Changing a nanobody against Treponema dihydrofolate reductase

The starting design is a nanobody that lays its CDR3 loop against loops and helices of the target, dihydrofolate reductase from Treponema. All structures and outcomes here are a model's predictions, and none has been measured.

Target: MIALIAARSKNNVIGKNGRLPWNIPEDLKRFKKLTDGNTVIMGRKTFEDIGAPLVNRFNIVLSRTKKIKTENCITAENFSEALKKAASSDVFIIGGEAVFREALPIVDIMYITEIDAEYSGDTYFPQFELTEFERTEGHKIDTPVPYRYVTYIKKIKIL

Starting nanobody: QVQLQESGGGLVQAGGSLRLSCAASGRTFETNHMGWFRQAPGTEREFVAAIELSGGKTYYADSVKGRFTISIDKAKNTVYLQMNSLKPEDTAVYYCAAGESILYFRSADYWGQGTQVTVSS

Computed backbone of the complex, before any changes:
């Protein structure tokens, strides 16, 4: 299963200055729960912003120039290579903007935290064809800033 | 598991100083950052400062830059927040935090119970 996991604001922001614009501790817990023991794929900028490989996951960093080859972290030049080198049947694409855009045609499912507030930012979740996905939303979670967990499941093509 | 215990909060007049301490125990090797968040009533918990455990690099919120200093005593597994030139706006519960990347995620895997800091005018 090829999954994408992200959080976005009402105005589609996913980041600002190399970090998340919001503080939602339960969303970090959910991120860890979903990705734990699995393969994560990210762009080089996101890897540098996080600062280290994520613990208890197999990390694949998309880069044509950087070379990493450790037990828990490798580089791959593209998605095709990254998917062949995945250490788990479930693979999670975790960002950033350019990587999400490239991933949209190949994902089976998207786990998106939709935050019901506007944020200023410098990176955005890419536009995508809503008609290609079945959208299922969870209940509103009350915090100082309300949000919902939303799942987008890729529709099976007819023909 | 990582356990975090804060100390050093209290009441101080504006312009004063406090030093917060956070002692860490347990499986601390699973964390890369330690630091501090704060929360005033009716607001979101906000990032204050972090230190990278491996390299000692420090990070500060713009609102505290130049007034607060984070440091670590690795022998005691203890992180300190020296808070100088305190303002009434610094009044909050301060939470020690530990995680893989508390700056990027603006959150943490492990939290202390919090210590109250009150700055009177």
């Amino acid at each position: 299963m090829i999954a994408l996991i992200a959080a976005r604001s009402k105005n589609n922001v996913i980041g600002k200055n190399g970090r998340l614009p919001w503080n939602i501790p339960e969303d970090l817990k959910r991120f860890k729960k979903l990705t734990d023991g699995n393969t994560v794929i990210m762009g080089r900028k996101t890897f540098e912003d996080i600062g280290a490989p994520l613990v208890n996951r197999f990390n694949i960093v998309l880069s044509r120039t950087k070379k990493i080859k450790t037990e828990n972290c490798i580089t791959a030049e593209n998605f095709s290579e990254a998917l062949k080198k995945a250490a788990s049947s479930d693979v999670f694409i975790i960002g950033g903007e350019a990587v999400f855009r490239e991933a949209l045609p190949i994902v089976d499912i998207m786990y998106i935290t939709e935050i019901d507030a506007e944020y200023s930012g410098d990176t955005y979740f890419p536009q995508f064809e809503l008609t290609e996905f079945e959208r299922t939303e969870g209940h509103k979670i009350d915090t100082p800033v309300p949000y919902r967990y939303v799942t987008y499941i890729k529709k099976i093509k007819i023909l | 598991q990582v356990q975090l215990q804060e100390s050093g909060g209290g009441l101080v007049q504006a312009g004063g100083s406090l030093r917060l301490s956070c002692a860490a125990s347990g499986r601390t090797f699973e964390t890369n950052h330690m630091g501090w968040f704060r929360q005033a009533p009716g607001t979101e918990r906000e990032f204050v400062a972090a230190i990278e455990l491996s390299g000692g690099k420090t990070y500060y919120a713009d609102s505290v830059k130049g007034r607060f200093t984070i440091s670590i005593d690795k022998a005691k597994n203890t992180v300190y927040l020296q808070m100088n030139s305190l303002k009434p706006e610094d009044t909050a519960v301060y939470y020690c935090a530990a995680g893989e990347s508390i700056l990027y995620f603006r959150s943490a895997d492990y939290w202390g119970q919090g210590t109250q800091v009150t700055v009177s005018s």

Numbering is sequential along each chain, not by an antibody scheme. In CDR3, binder Glu100 forms a salt bridge with target Arg57, touches Leu54 and hydrogen-bonds to the Val55 backbone. Binder Tyr104 lies against target Gly18, Leu20, Asp49 and Ile50, pairing backbones with Leu20. Binder Phe105 rests on target Leu28, Phe31 and Leu54, and binder Asp109 pairs with target Lys32.

Each trial changes the nanobody and is compared with the reference, the best design so far.

1. Q: What does S101V do in CDR3? A: It is expected to hurt. Binder Ser101 touches target Ile50 and hydrogen-bonds to its backbone, whereas valine contacts target Leu28 instead. Binder Phe105 also trades target Leu54 for Leu20, suggesting that the branched side chain displaces the loop. The change is dropped.

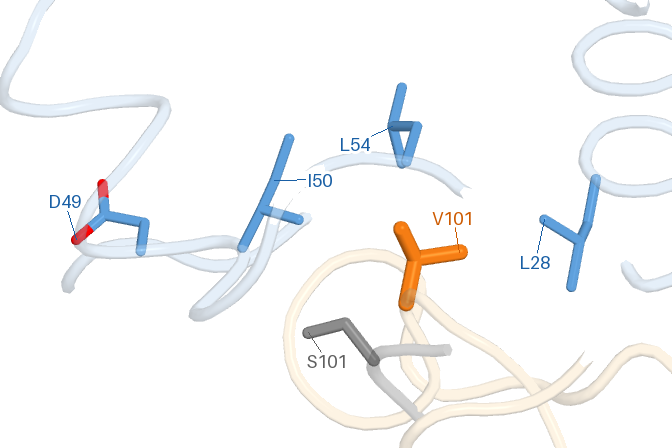
S101V near target Leu28, Ile50 and Leu54, with the old side chain gray, the new one orange and target residues blue. Throughout, dashed lines are the polar contacts of just the one model drawn; some don't hold up in repeat predictions, and the text doesn't count them.

2. Q: How does F105Y in CDR3 fare? A: It is inferior by the score. The binder's ring keeps target Leu28 and gains Leu20, but leaves Phe31 and Leu54. The added hydroxyl probably suits this nonpolar patch poorly, and Phe105 stays.

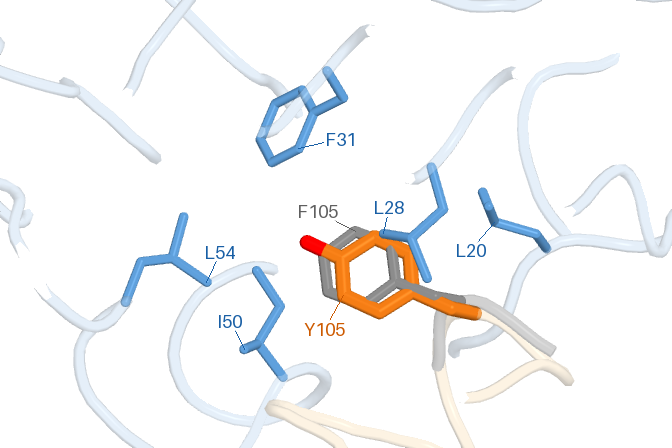
F105Y with target Leu20, Leu28, Phe31 and Leu54.

3. Q: What about E100S/L103F/F105L, all in CDR3? A: The variant is far less likely to bind, by the model, which cannot place it reliably. Serine cannot make a salt bridge to target Arg57, and leucine offers the Phe31 patch less surface. Either could matter, as could Phe103; none is kept.

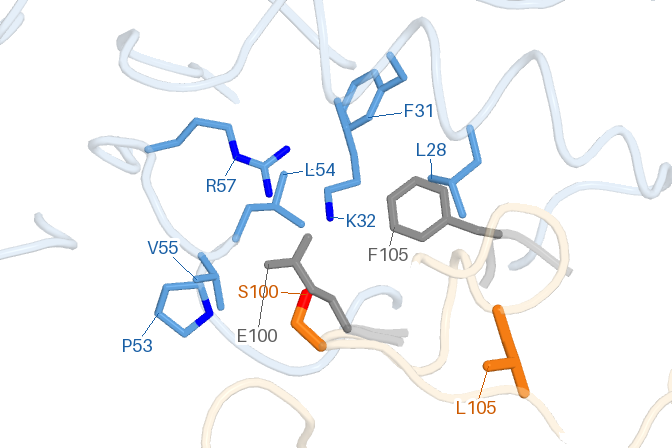
F105L and E100S laid onto the earlier pose, near target Phe31, Leu54 and Arg57.

4. Q: How does F105L/R106G compare? A: It is far inferior by the score, with no dependable pose. Binder Arg106 normally touches target Pro21 and hydrogen-bonds to its backbone. Glycine removes that side chain and may loosen the loop, just as the neighboring ring is lost. Both changes are discarded.

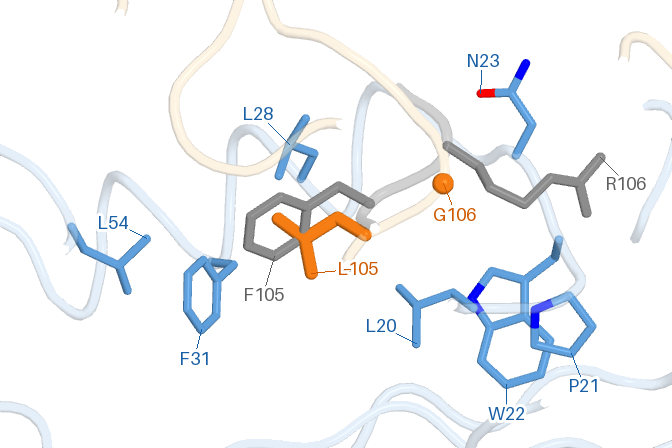
F105L and R106G with target Pro21, Leu28 and Phe31.

5. Q: What follows from Y104Q/R106W/S107W in CDR3? A: These changes are expected to hurt greatly, and the pose becomes uncertain. Glutamine lacks the ring that covers target Asp49 and Ile50, while two tryptophans may crowd the loop around target Pro21 to Pro25. The reference stands.

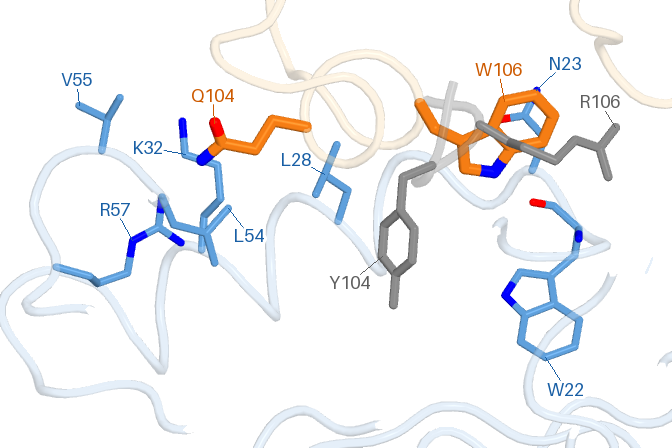
Y104Q and R106W laid onto the earlier pose, with target Trp22, Asn23 and Leu28.

6. Q: And N32L/R106W, spanning CDR1 and CDR3? A: By the model, binding is much less likely, and no clear pose emerges. Binder Asn32 only grazes target Ala52, so suspicion falls on tryptophan beside target Pro21, though it is not tested alone. Neither is kept.

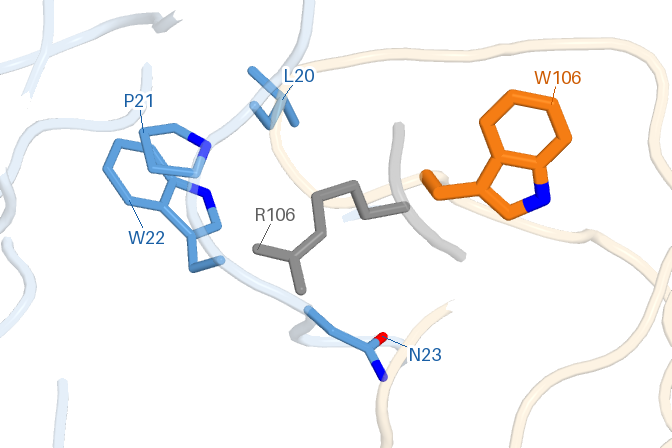
R106W laid onto the earlier pose, beside target Leu20 to Asn23.

7. Q: What does E100W/R106D do? A: The pair is far inferior by the score and cannot be placed with confidence. Tryptophan gives up the charge facing target Arg57, and short, acidic aspartate is unlikely to reproduce arginine's bond to the target's Pro21 backbone. Both are dropped.

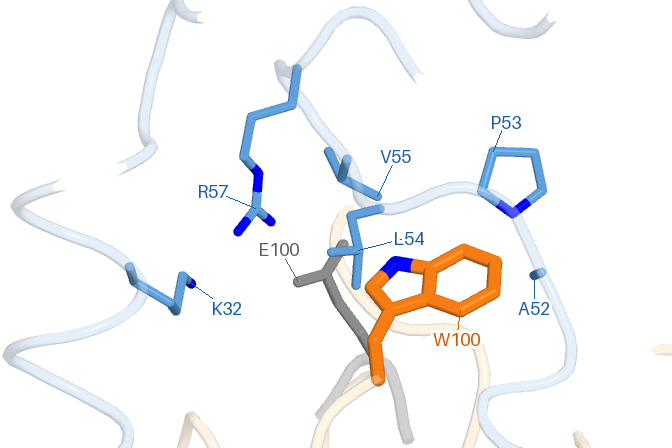
E100W laid onto the earlier pose, near target Leu54, Val55 and Arg57.

8. Q: How does E30Y/S101G/Y104E, across CDR1 and CDR3, fare? A: It is expected to hurt badly, leaving the pose unresolved. Binder Glu30 only brushes target Val55, so the CDR3 changes are likelier causes. Glycine strips a side chain from beside target Ile50, and glutamate replaces a ring with negative charge near target Asp49. The reference remains.

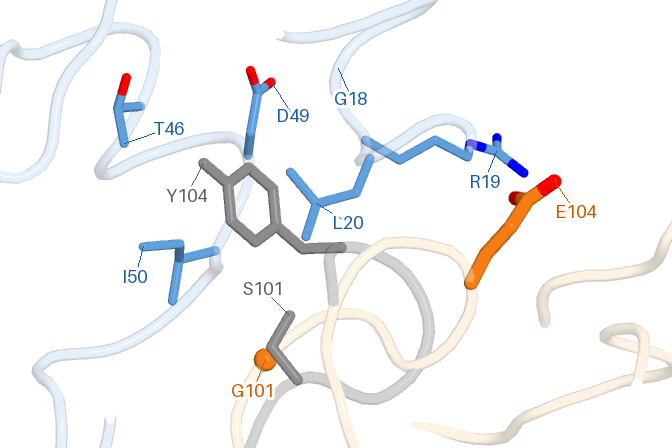
Y104E and S101G laid onto the earlier pose, with target Leu20, Asp49 and Ile50.

9. Q: What about S107F/D109N in CDR3? A: The model finds it far less likely to bind and settles on no pose. Asparagine cannot form the salt bridge to target Lys32, and phenylalanine may not fit where serine skims target Asn23, Pro25 and Leu28. Neither is retained.

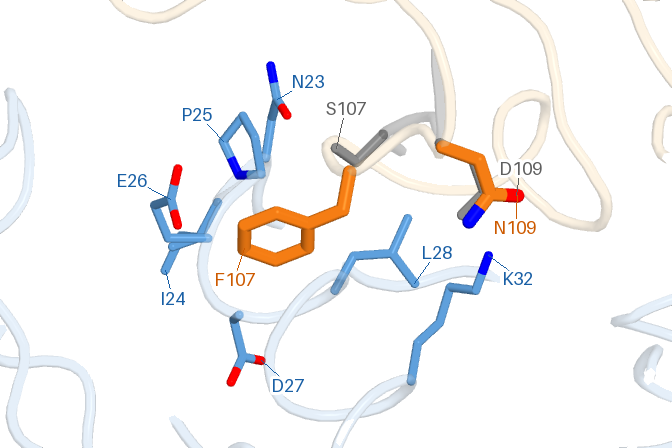
S107F and D109N laid onto the earlier pose, near target Pro25, Leu28 and Lys32.

10. Q: What does L103E do in CDR3? A: The score is about unchanged. Like leucine, glutamate lies against target Arg19, and it adds a salt bridge. Binder Arg106 meanwhile loses its hydrogen bond to target Pro21, perhaps canceling the gain. Leu103 stays.

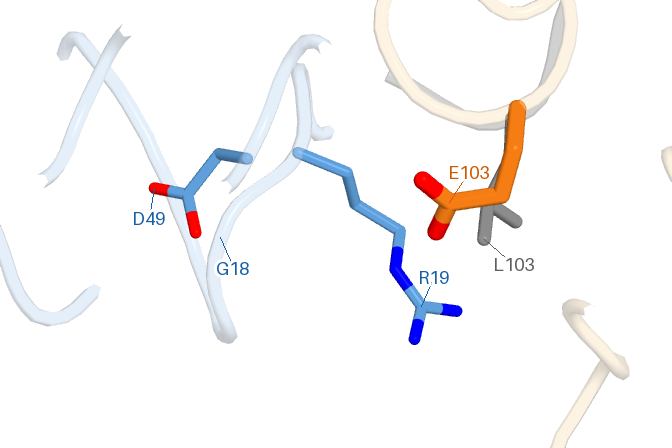
L103E with target Gly18, Arg19 and Asp49.

11. Q: What does L103R do at the same position? A: It is superior by the score. Binder Arg103 brings a like charge near target Arg19, which does not explain the gain. New contacts elsewhere may: binder Asn32 with target Val55, binder Glu52 with target Ala52, and binder Glu100 with target Lys32. This becomes the reference.

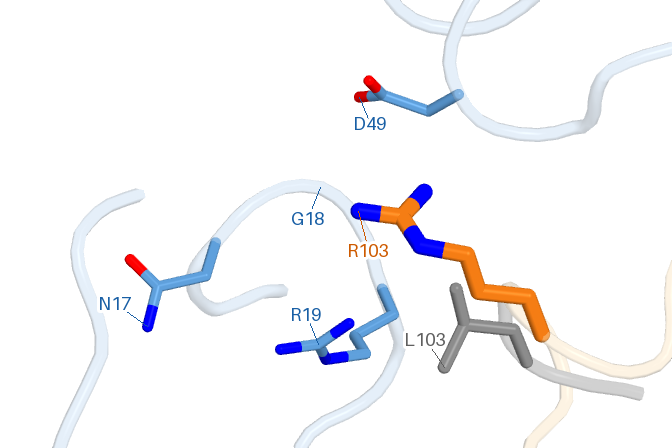
L103R with target Gly18, Arg19 and Asp49.

12. Q: How does S101A/R106N compare? A: It is more likely to bind, by the model. Binder Ala101 still touches target Ile50, without serine's hydrogen bond. Binder Asn106 gives up target Pro21 but hydrogen-bonds to Arg19 and the backbones of Leu20 and Trp22, while its own backbone bonds to Asn23. A compact amide that both donates and accepts seems well matched to this loop, although the two changes cannot be separated. Both are carried forward.

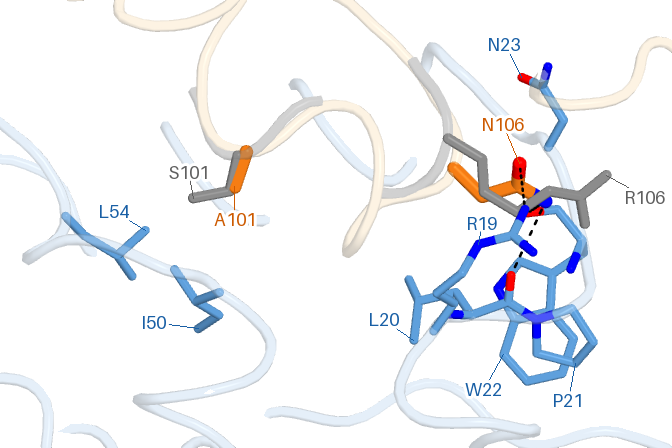
R106N and S101A with target Arg19 to Asn23 and Ile50.

13. Q: What follows from T31L/D109E, in CDR1 and CDR3? A: It is expected neither to help nor to hurt. Binder position 31 has no lasting target contact either way, and Glu109 preserves the salt bridge to target Lys32. Binder Glu100 loses its own bridge to that lysine, and binder Phe105 leaves target Leu54, at no evident net cost. The reference holds.

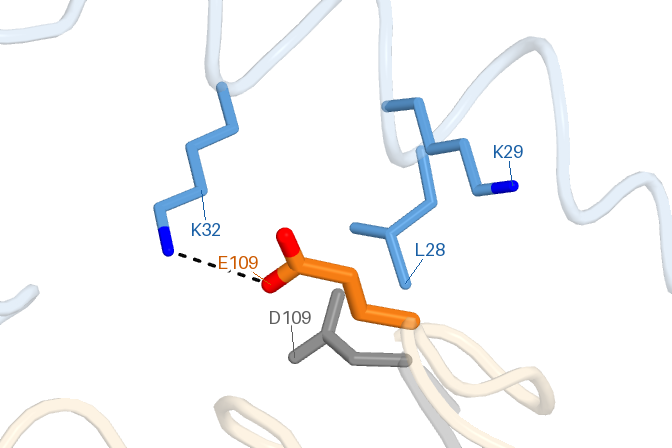
D109E with target Leu28, Lys29 and Lys32.

14. Q: And R103Y/F105V? A: It is far inferior by the score, with no trustworthy pose. Valine is probably too small to span target Leu28, Phe31 and Leu54, though tyrosine beside target Arg19 may contribute. Both are discarded.

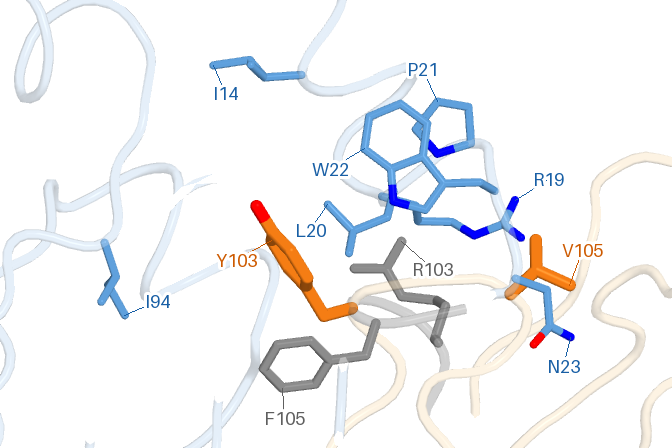
R103Y and F105V laid onto the earlier pose, with target Arg19 to Asn23.

15. Q: What does R103L/N106G/D109E do? A: These changes are expected to hurt greatly. Binder Leu103 touches target Arg19 without the former backbone hydrogen bond, and binder Gly106 retains only the bond to target Asn23. Binder Glu109 still pairs with target Lys32 and was tolerated in trial 13, which points to the other two changes. None is kept.

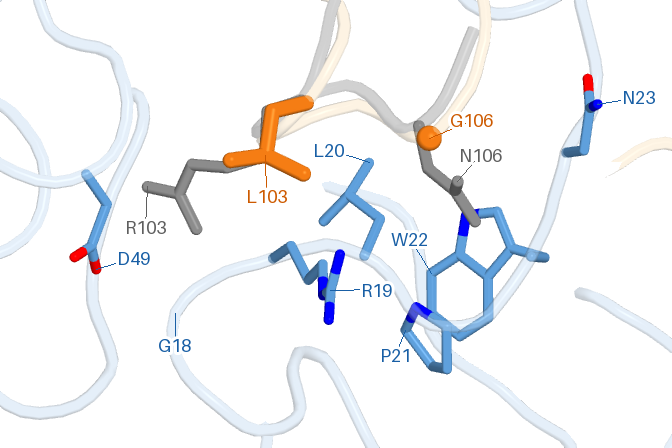
N106G and R103L with target Arg19, Leu20, Trp22 and Asn23.

16. Q: How does F29S/N32R/H33D in CDR1 fare? A: By the model, it is more likely to bind. Where asparagine made only glancing contact, binder Arg32 hydrogen-bonds to the target's Pro53 backbone and lies against Val55, plausibly thanks to its length. Binder Ser29, like phenylalanine, grazes Val55, and binder Asp33 loses histidine's faint contact with target Ile50. Elsewhere, binder Glu30 pairs with target Lys32, and framework Glu44 bonds to target Tyr119. The three changes share the credit and enter the reference.

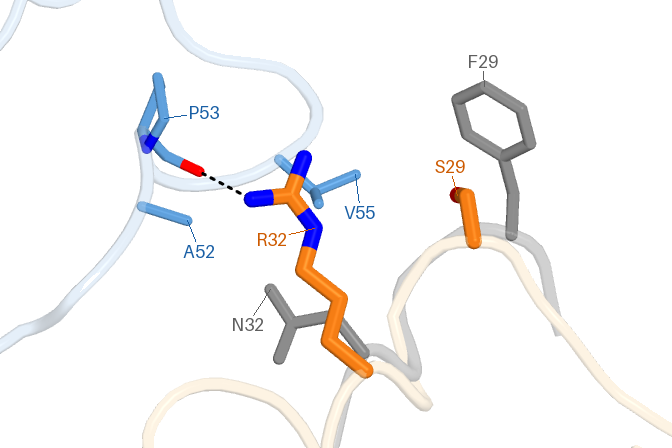
N32R and F29S with target Ala52, Pro53 and Val55.

17. Q: What about E30S/A108M, in CDR1 and CDR3? A: The score stays about level. Binder Ser30 forfeits the salt bridge to target Lys32, while binder Met108, longer than the alanine that skimmed target Leu28, reaches Pro25, as does binder Trp111. Loss and gain may balance, and the reference stands.

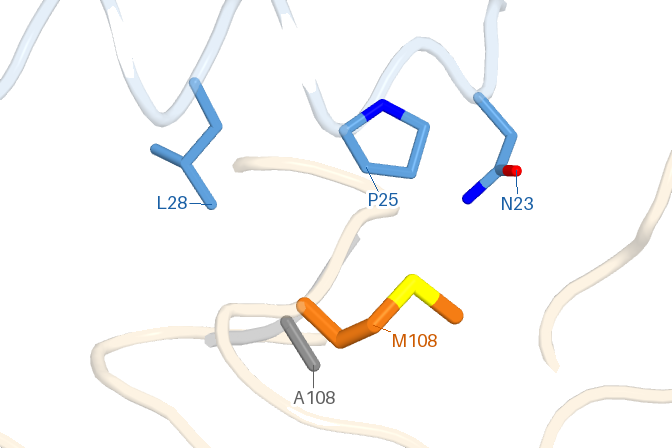
A108M with target Asn23, Pro25 and Leu28.

18. Q: How does R103D/A108P in CDR3 compare? A: It is much less likely to bind, by the model, and its pose is uncertain. Aspartate cannot replace binder Arg103's side-chain bond to the target's Asp49 backbone, and proline may distort CDR3. Glutamate was tolerated in trial 10, so negative charge alone is a doubtful explanation. Both are dropped.

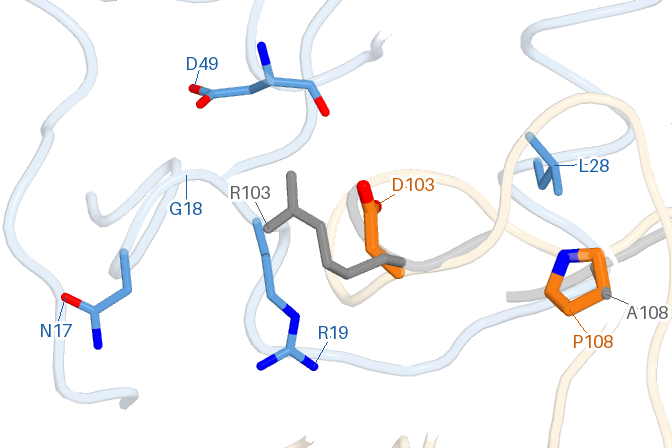
R103D and A108P laid onto the earlier pose, near target Arg19, Leu28 and Asp49.

The best design comes from trial 16 and carries F29S/N32R/H33D/S101A/L103R/R106N. It is far superior to the start by the score, and its predicted interface is confident.

Final nanobody: QVQLQESGGGLVQAGGSLRLSCAASGRTSETRDMGWFRQAPGTEREFVAAIELSGGKTYYADSVKGRFTISIDKAKNTVYLQMNSLKPEDTAVYYCAAGEAIRYFNSADYWGQGTQVTVSS

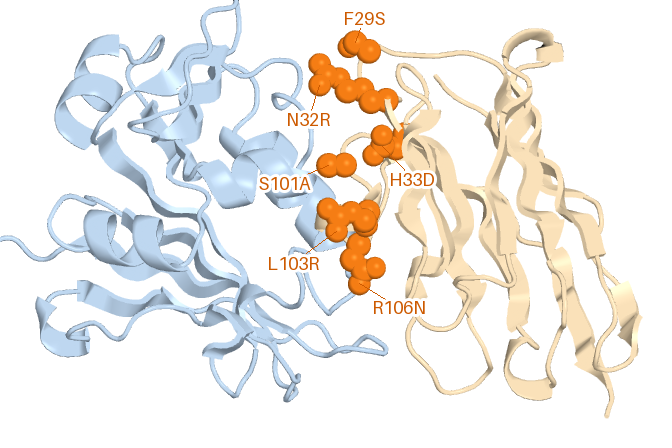
The final complex, with the target pale blue, the binder pale orange and side chains that differ from the start as orange spheres.

The predictions favor an interface carried by CDR3, with binder Phe105 on target Leu28, Phe31 and Leu54, and binder Tyr104 on target Asp49 and Ile50. They favor acids at binder positions 100 and 109, facing target Arg57 and Lys32, and a small residue such as alanine at 101. Along the target's Arg19 to Asn23 loop, they favor binder Arg103, despite its charge, and the hydrogen-bonding amide of Asn106. In CDR1, binder Arg32 adds a bond to the target's Pro53 backbone.

The predictions disfavor valine at binder position 101 and tyrosine at 105. Variants that remove the ring at 104 or 105, remove the acid at 100 or 109, or put glycine, tryptophan or aspartate at 106 also fare poorly, though that evidence comes only from combined changes.